# Designing a Nanobody Against an SHS2 Domain Protein

The target, an SHS2 domain-containing protein from Desulfobacterales: MPYEVIDHTADTGIRVWAPTLPDLFAEACRALFEQITDLKQITETHAQTICVDGIDRTDLLINWLRACLLEWTANQALIQSAKIVEIRDTWLEARVFVRAFDPQKHPVFADIKAVTYHCANLSPTSDGWQGEVIFDL

The starting nanobody, numbered sequentially: QVQLQESGGGLVQAGGSLRLSCAASGSTSGIAMMGWYRQAPGKQRELVAVIMQYAKIFADSVKGRFTISRDNAKNTVYLQMDSLRPEDTAVYYCNAREPGSLSPGYWGQGTQVTVSS

Folding the sequences together gives this model.
């Protein structure tokens, strides 16, 4: 499932494509954590449930990524993957597969500080969905 | 600074319920995340449940049995624990964090929960 890194001026971000909205949210989380660490080094994960609210689908995507990022910044945990269990316009439930950060195993490529609303976009396409999200470093 | 006071722990039989409260006082306006962690003897502290403005996080072991809520007017977070099991026996710690902090944040002194079989 493809994404690309958006590198514009002093900001960085992702543009994500997926055939379904659940797949887009899962891919966006994967793309975020690929900016932070080498996902191939994340093994022996355990599951947690994340429930997220938003005022619309774009806000929901931002709040989802903010909740995922807080695993890194607050819990010192790395998300290896996510599975969207249920998603609506203003609410989702997901399972995330996480493990504790281990500085002996896990490189830190970028210490992303925030997920921003700047130029945030989530729209349908002919083949599915596209999303764009900008991060602060 | 922020002070956290837990209450509501105790002894309960398996299958029972308890409700934990954590009241925050002091300079609380910067607190973005509050929640509960627990530590059983000989084990590491683990996440139980966390609440933030737009999201909640639960350990898989408590999903569907525990619920978390926050009363912003009282700066208090609640953990409702239903269908308790002996494996839930631990000291439960309230935690609060400011956004973007890698520090451990603020911790309460802990409250004991003991679930007898």
């Amino acid at each position: 499932m493809p994404y690309e890194v958006i590198d514009h001026t002093a900001d960085t971000g992702i543009r994500v494509w997926a055939p379904t909205l659940p797949d887009l949210f899962a891919e966006a989380c994967r793309a975020l954590f690929e900016q932070i660490t080498d996902l191939k080094q994340i093994t022996e994960t355990h599951a947690q449930t994340i429930c997220v609210d938003g005022i619309d689908r774009t806000d929901l995507l931002i709040n989802w990524l903010r909740a995922c990022l807080l695993e890194w910044t607050a819990n010192q945990a790395l998300i290896q993957s996510a599975k969207i269990v249920e998603i609506r316009d203003t609410w989702l439930e997901a399972r995330v597969f996480v493990r504790a950060f281990d500085p002996q195993k896990h490189p830190v490529f970028a210490d992303i500080k925030a997920v921003t609303y700047h130029c945030a976009n989530l729209s349908p396409t002919s083949d599915g969905w596209q999303g764009e999200v900008i991060f602060d470093l | 600074q922020v002070q956290l006071q837990e209450s509501g722990g105790g002894l309960v039989q398996a299958g029972g319920s308890l409700r934990l409260s954590c009241a925050a006082s002091g300079s609380t306006s910067g607190i973005a995340m509050m929640g509960w962690y627990r530590q059983a003897p000989g084990k590491q502290r683990e996440l139980v449940a966390v609440i933030m403005q737009y999201a909640k996080i639960f350990a898989d072991s408590v999903k569907g049995r525990f619920t978390i809520s926050r009363d912003n007017a009282k700066n208090t977070v609640y953990l409702q624990m239903d269908s308790l099991r002996p494996e839930d026996t631990a000291v439960y710690y309230c935690n609060a964090r400011e956004p973007g902090s890698l520090s451990p944040g603020y911790w309460g002194q802990g409250t004991q929960v003991t679930v007898s079989s």

All structures and effects here are computed predictions, and none is confirmed by experiment.

## Candidate 1

Problem: What do F58L and R97L do to the starting nanobody?

Solution: Predicted binding is weaker. Binder L58 keeps the backbone hydrogen bond to target T49. Binder L97 still packs against target A74 but loses arginine's hydrogen bond to that backbone, a possible cost.

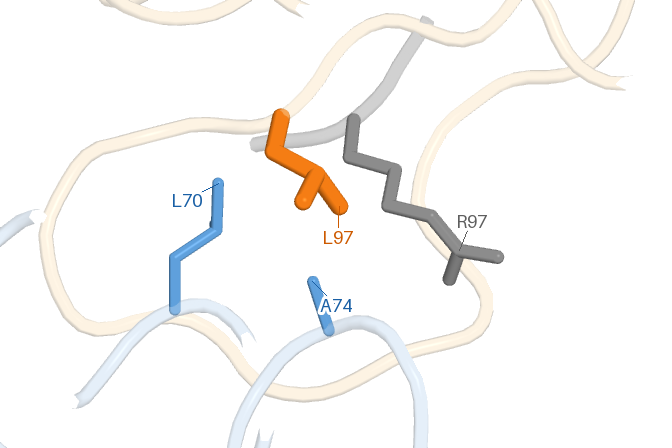
R97L near target L70 and A74, with the old side chain gray, the new orange and the target blue. Throughout, dashed lines are the polar contacts of just the one model drawn; the text goes by what most predictions agree on, which may be fewer bonds.

## Candidate 2

Problem: How does the nanobody respond to Y54S and F58P?

Solution: The modelled interaction gets much weaker. The pose changes, both backbone bonds (to target D53 and T49) disappear, and binder S54 only grazes target D111. Proline lacks an amide hydrogen and may disrupt strand pairing.

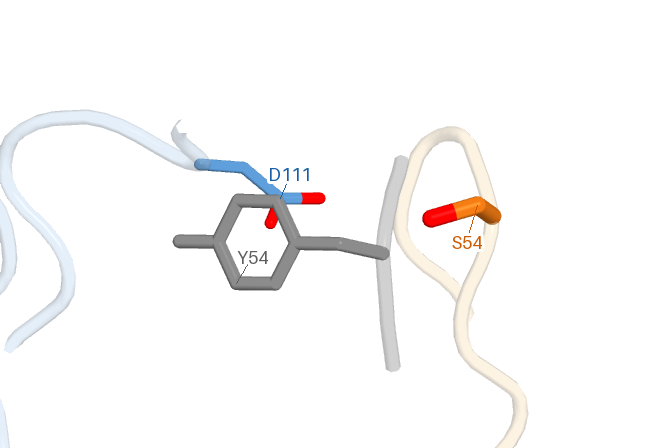
Y54S near target D111, with the parent overlaid on the candidate's pose.

## Candidate 3

Problem: What follows from Y54R, A55Y, I57L and F58H in CDR2?

Solution: The predicted effect is strongly negative. In the parent, this stretch lies along the target's strand from Q48 to D53. The candidate has no reliable pose, so the cause is unresolved.

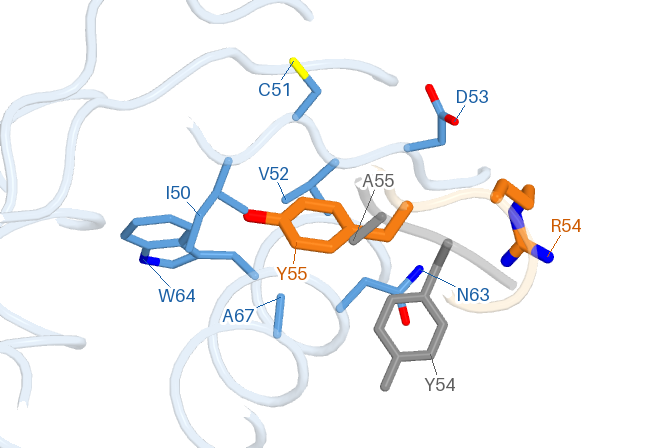
Y54R and A55Y overlaid on the parent's pose, near target V52, D53 and A67.

## Candidate 4

Problem: What if F58L accompanies R97M?

Solution: This is expected to be a weaker binder. The backbone bond to target T49 persists, but binder M97 merely brushes target A74, without a hydrogen bond. F58L, shared with candidate 1, could also be responsible.

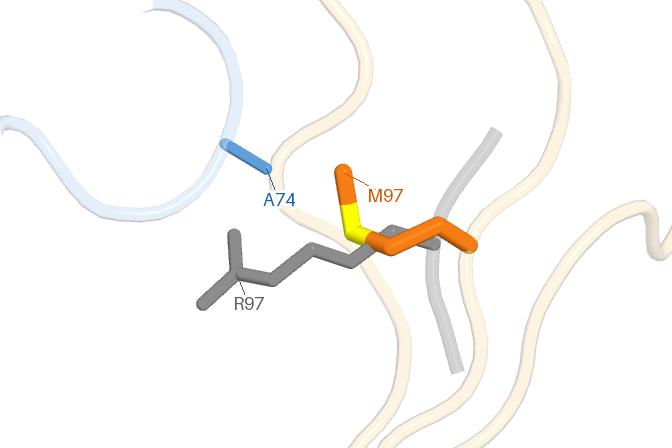
R97M beside target A74.

## Candidate 5

Problem: How does Y54S fare with F58Q?

Solution: Predicted binding is weaker. Both backbone bonds survive, unlike in candidate 2. Binder S54 still meets target N63 but loses tyrosine's packing against R66 and A67, probably because serine is too short.

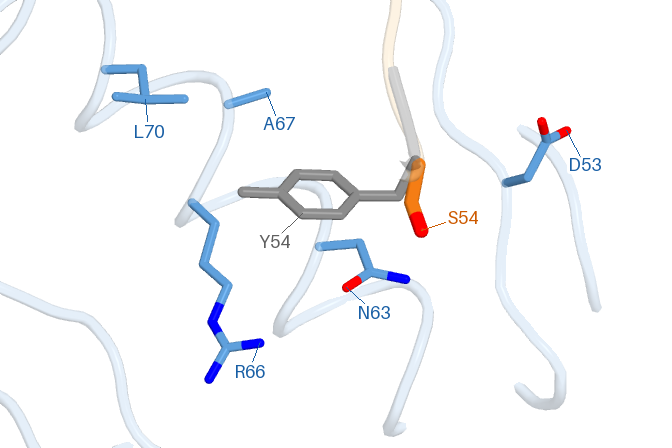
Y54S near target D53, N63, R66 and A67.

## Candidate 6

Problem: What happens with A55S and K56S?

Solution: The modelled interaction gets much weaker, and no dependable pose emerges. The parent's A55 packs against target V52, and its K56 backbone bonds to target C51. Serine may suit this strand poorly, but neither replacement is isolated.

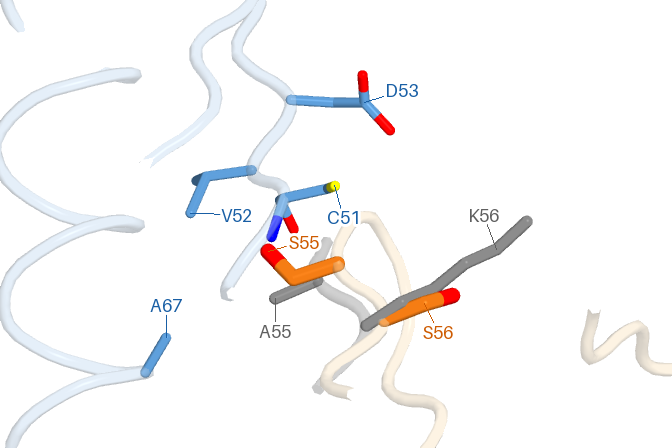
A55S and K56S overlaid on the parent's pose, near target C51 and V52.

## Candidate 7

Problem: What is the effect of M33L in CDR1 with M52A in CDR2?

Solution: The predicted effect is positive, and this candidate becomes the parent. Binder position 33 shifts from target A74 to L70, which the shortened residue 52 now hardly reaches. Alanine may make room for a snug fit between the leucines.

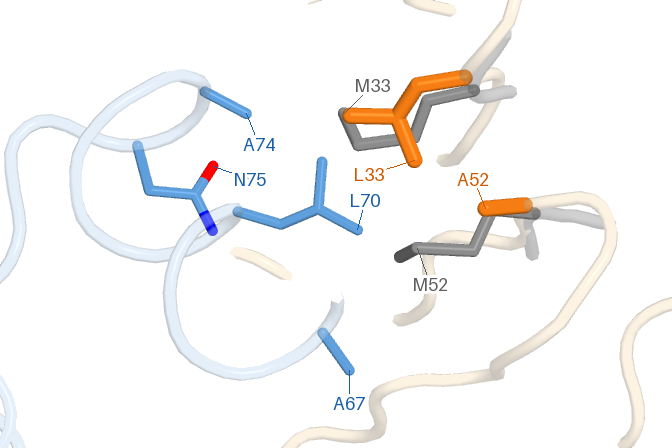
M33L and M52A near target L70 and A74.

## Candidate 8

Problem: What do Y54R and S101N do?

Solution: Predicted binding is about the same, so the parent stays. Binder R54 keeps the backbone bond to target D53 and adds a salt bridge to it, perhaps offsetting lost packing against R66, A67 and L70. Binder position 101 still only skims target T73.

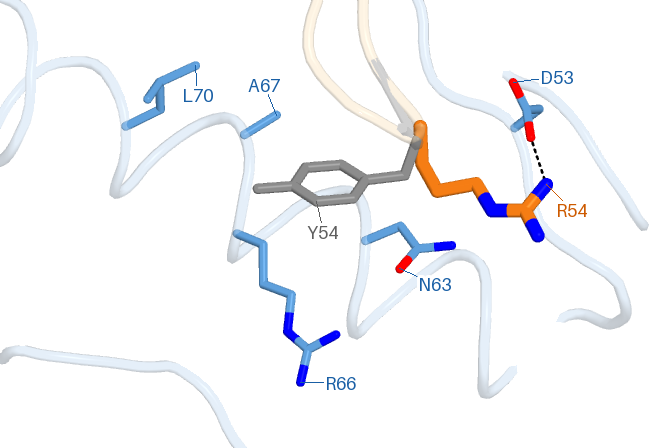
Y54R near target D53, R66, A67 and L70.

## Candidate 9

Problem: How do R97G and S101T in CDR3 fare?

Solution: The predicted effect is neutral. Binder G97 gives up packing against target A74, while T101 lightly touches target T73 and A74. In this parent R97 already lacks its hydrogen bond, which may make it dispensable.

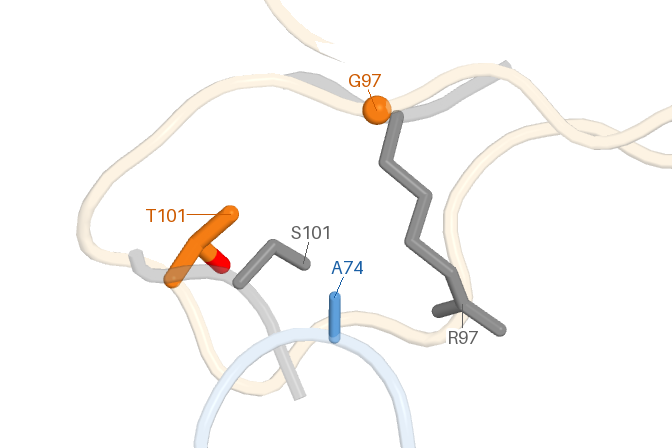
R97G and S101T near target A74.

## Candidate 10

Problem: What results from P99E and L102R?

Solution: The modelled interaction gets stronger, making this the parent. Binder E99 forms a salt bridge with target R66, where proline had no lasting contact. Binder R102 trades target T73 for packing against W72 and a salt bridge with D111, while binder I57 gains target L70. Complementary charges plausibly help.

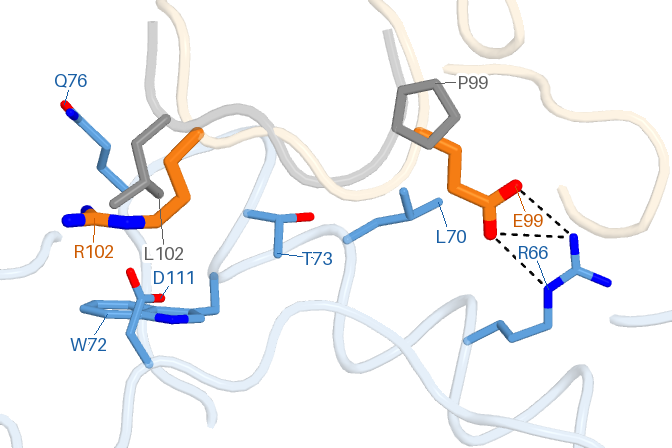
P99E and L102R near target R66, W72 and D111.

## Candidate 11

Problem: What about Q53E, E98H, G100S and R102L?

Solution: Predicted binding is essentially unchanged. None of these residues holds a target contact. Binder position 102 loses target W72 and D111, and binder I57 loses target L70, so those contacts appear nonessential.

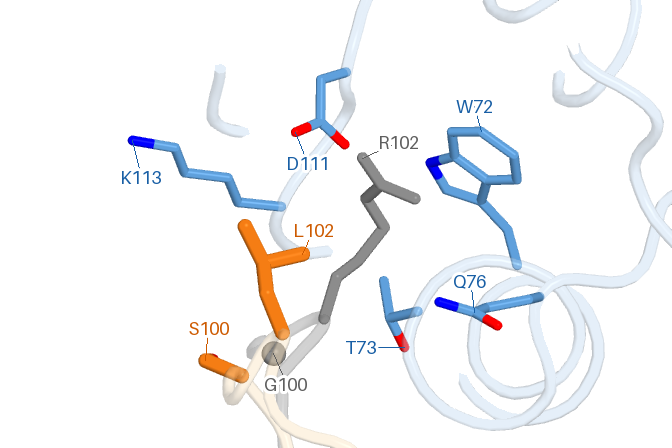
R102L and G100S near target W72, D111 and K113.

## Candidate 12

Problem: How do Q53E, S101N, R102L and P104Y perform together?

Solution: This is expected to be a stronger binder, and it becomes the parent. Binder L102 now packs against target L70 and T73, a nonpolar fit that may outweigh losing the salt bridges to target D111 and R66 and binder I57's contact with L70. The other replacements make no stable contact but might reshape the loops.

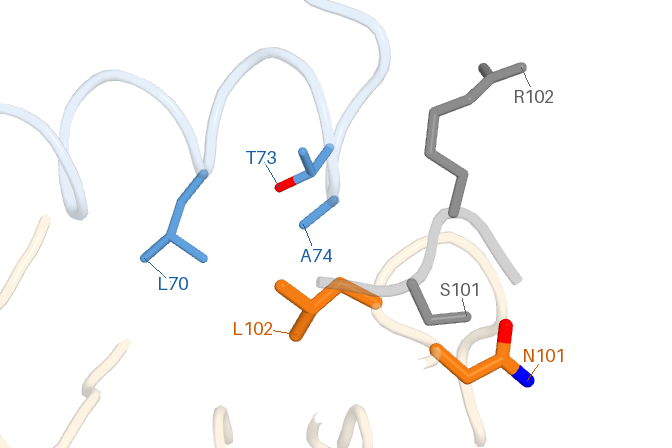
R102L and S101N near target L70, T73 and A74, with the parent overlaid on the candidate's pose.

## Candidate 13

Problem: What comes of A52D, E53K, G100D and S103P?

Solution: The modelled interaction holds level, and the parent stays. All four positions touch the target lightly or not at all. Binder Y54 loses target A67 and L70, and binder A55 loses V52; the contacts do not explain why this is tolerated.

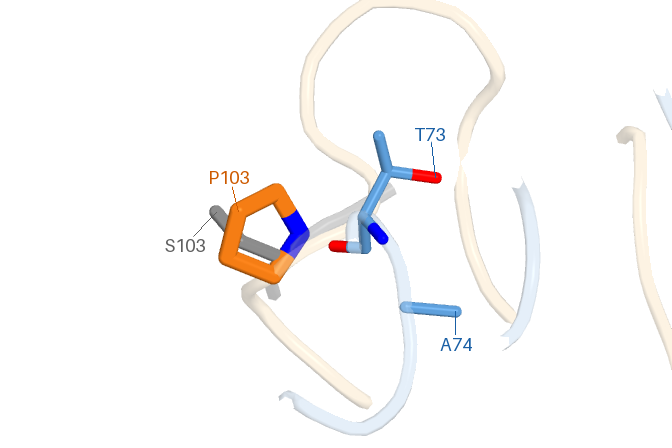
S103P near target T73 and A74.

## Candidate 14

Problem: What do A55F and I57M do?

Solution: Predicted binding is far weaker. Binder F55 adds target A67, and M57 trades target Q48 for A67, L70 and E71. Meanwhile binder Y54 loses target R66, A67 and L70, suggesting that the new side chains crowd it away from the helix.

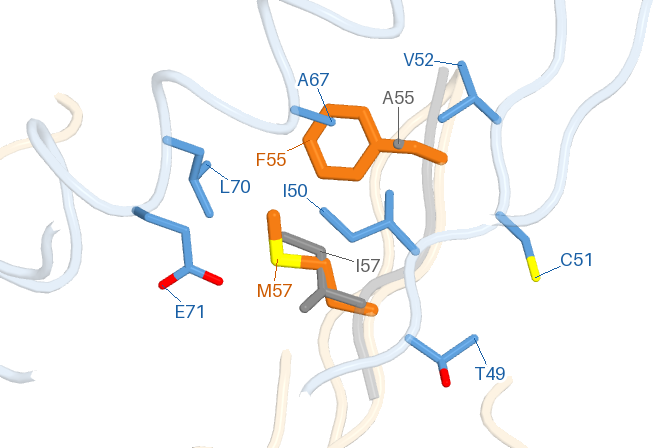
A55F and I57M near target I50, V52, A67 and L70.

## Candidate 15

Problem: What is the effect of L33K, A52S, Y54F and F58T?

Solution: The predicted effect is strongly negative. Binder K33 gains a salt bridge with target E71, and D60 a hydrogen bond to target T49. However, binder F54 lacks the backbone bond to target D53, Y37 loses target N75, and A55 loses target V52. These losses may outweigh the gains.

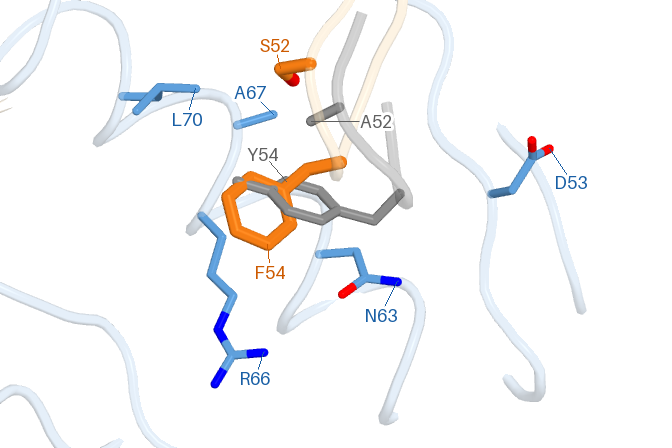
Y54F and A52S near target D53, R66, A67 and L70.

## What the Target Wants

Candidate 12 is the best design, with a confidently modelled interface and far stronger predicted binding than the start: QVQLQESGGGLVQAGGSLRLSCAASGSTSGIALMGWYRQAPGKQRELVAVIAEYAKIFADSVKGRFTISRDNAKNTVYLQMDSLRPEDTAVYYCNAREEGNLSYGYWGQGTQVTVSS

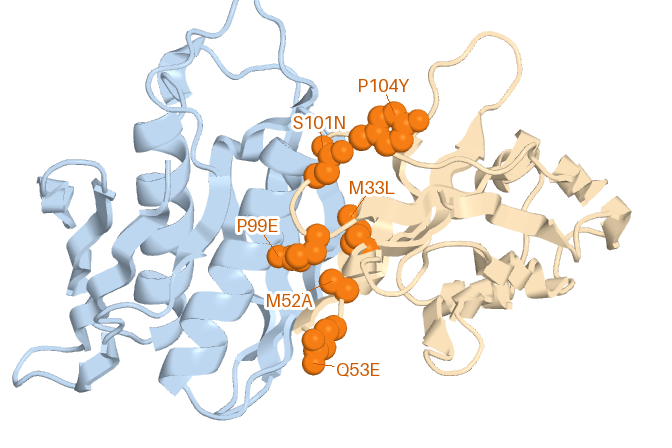
The final complex, target pale blue and binder pale orange, with side chains that differ from the start as orange spheres.

The predictions favor a CDR2 whose Y54, K56 and F58 backbones pair with target D53, C51 and T49, with a small A55 against V52 and a branched I57 against Q48 and I50. Binder position 54 suits a large side chain, tyrosine or arginine.

On the target's helix, they favor binder leucines 33 and 102 against L70, with alanine at 52. Binder Y37 hydrogen-bonds to target N75, and the apparently less essential R97 to A74. Framework D60 and K63 form salt bridges with target R95 and E93, though neither was varied.

Judging from combined replacements, the predictions argue against bulk at binder position 55, serines at 55 and 56, and replacing F58, particularly with proline. Extra contacts seem to offer little when they unsettle the strand pairing or crowd Y54.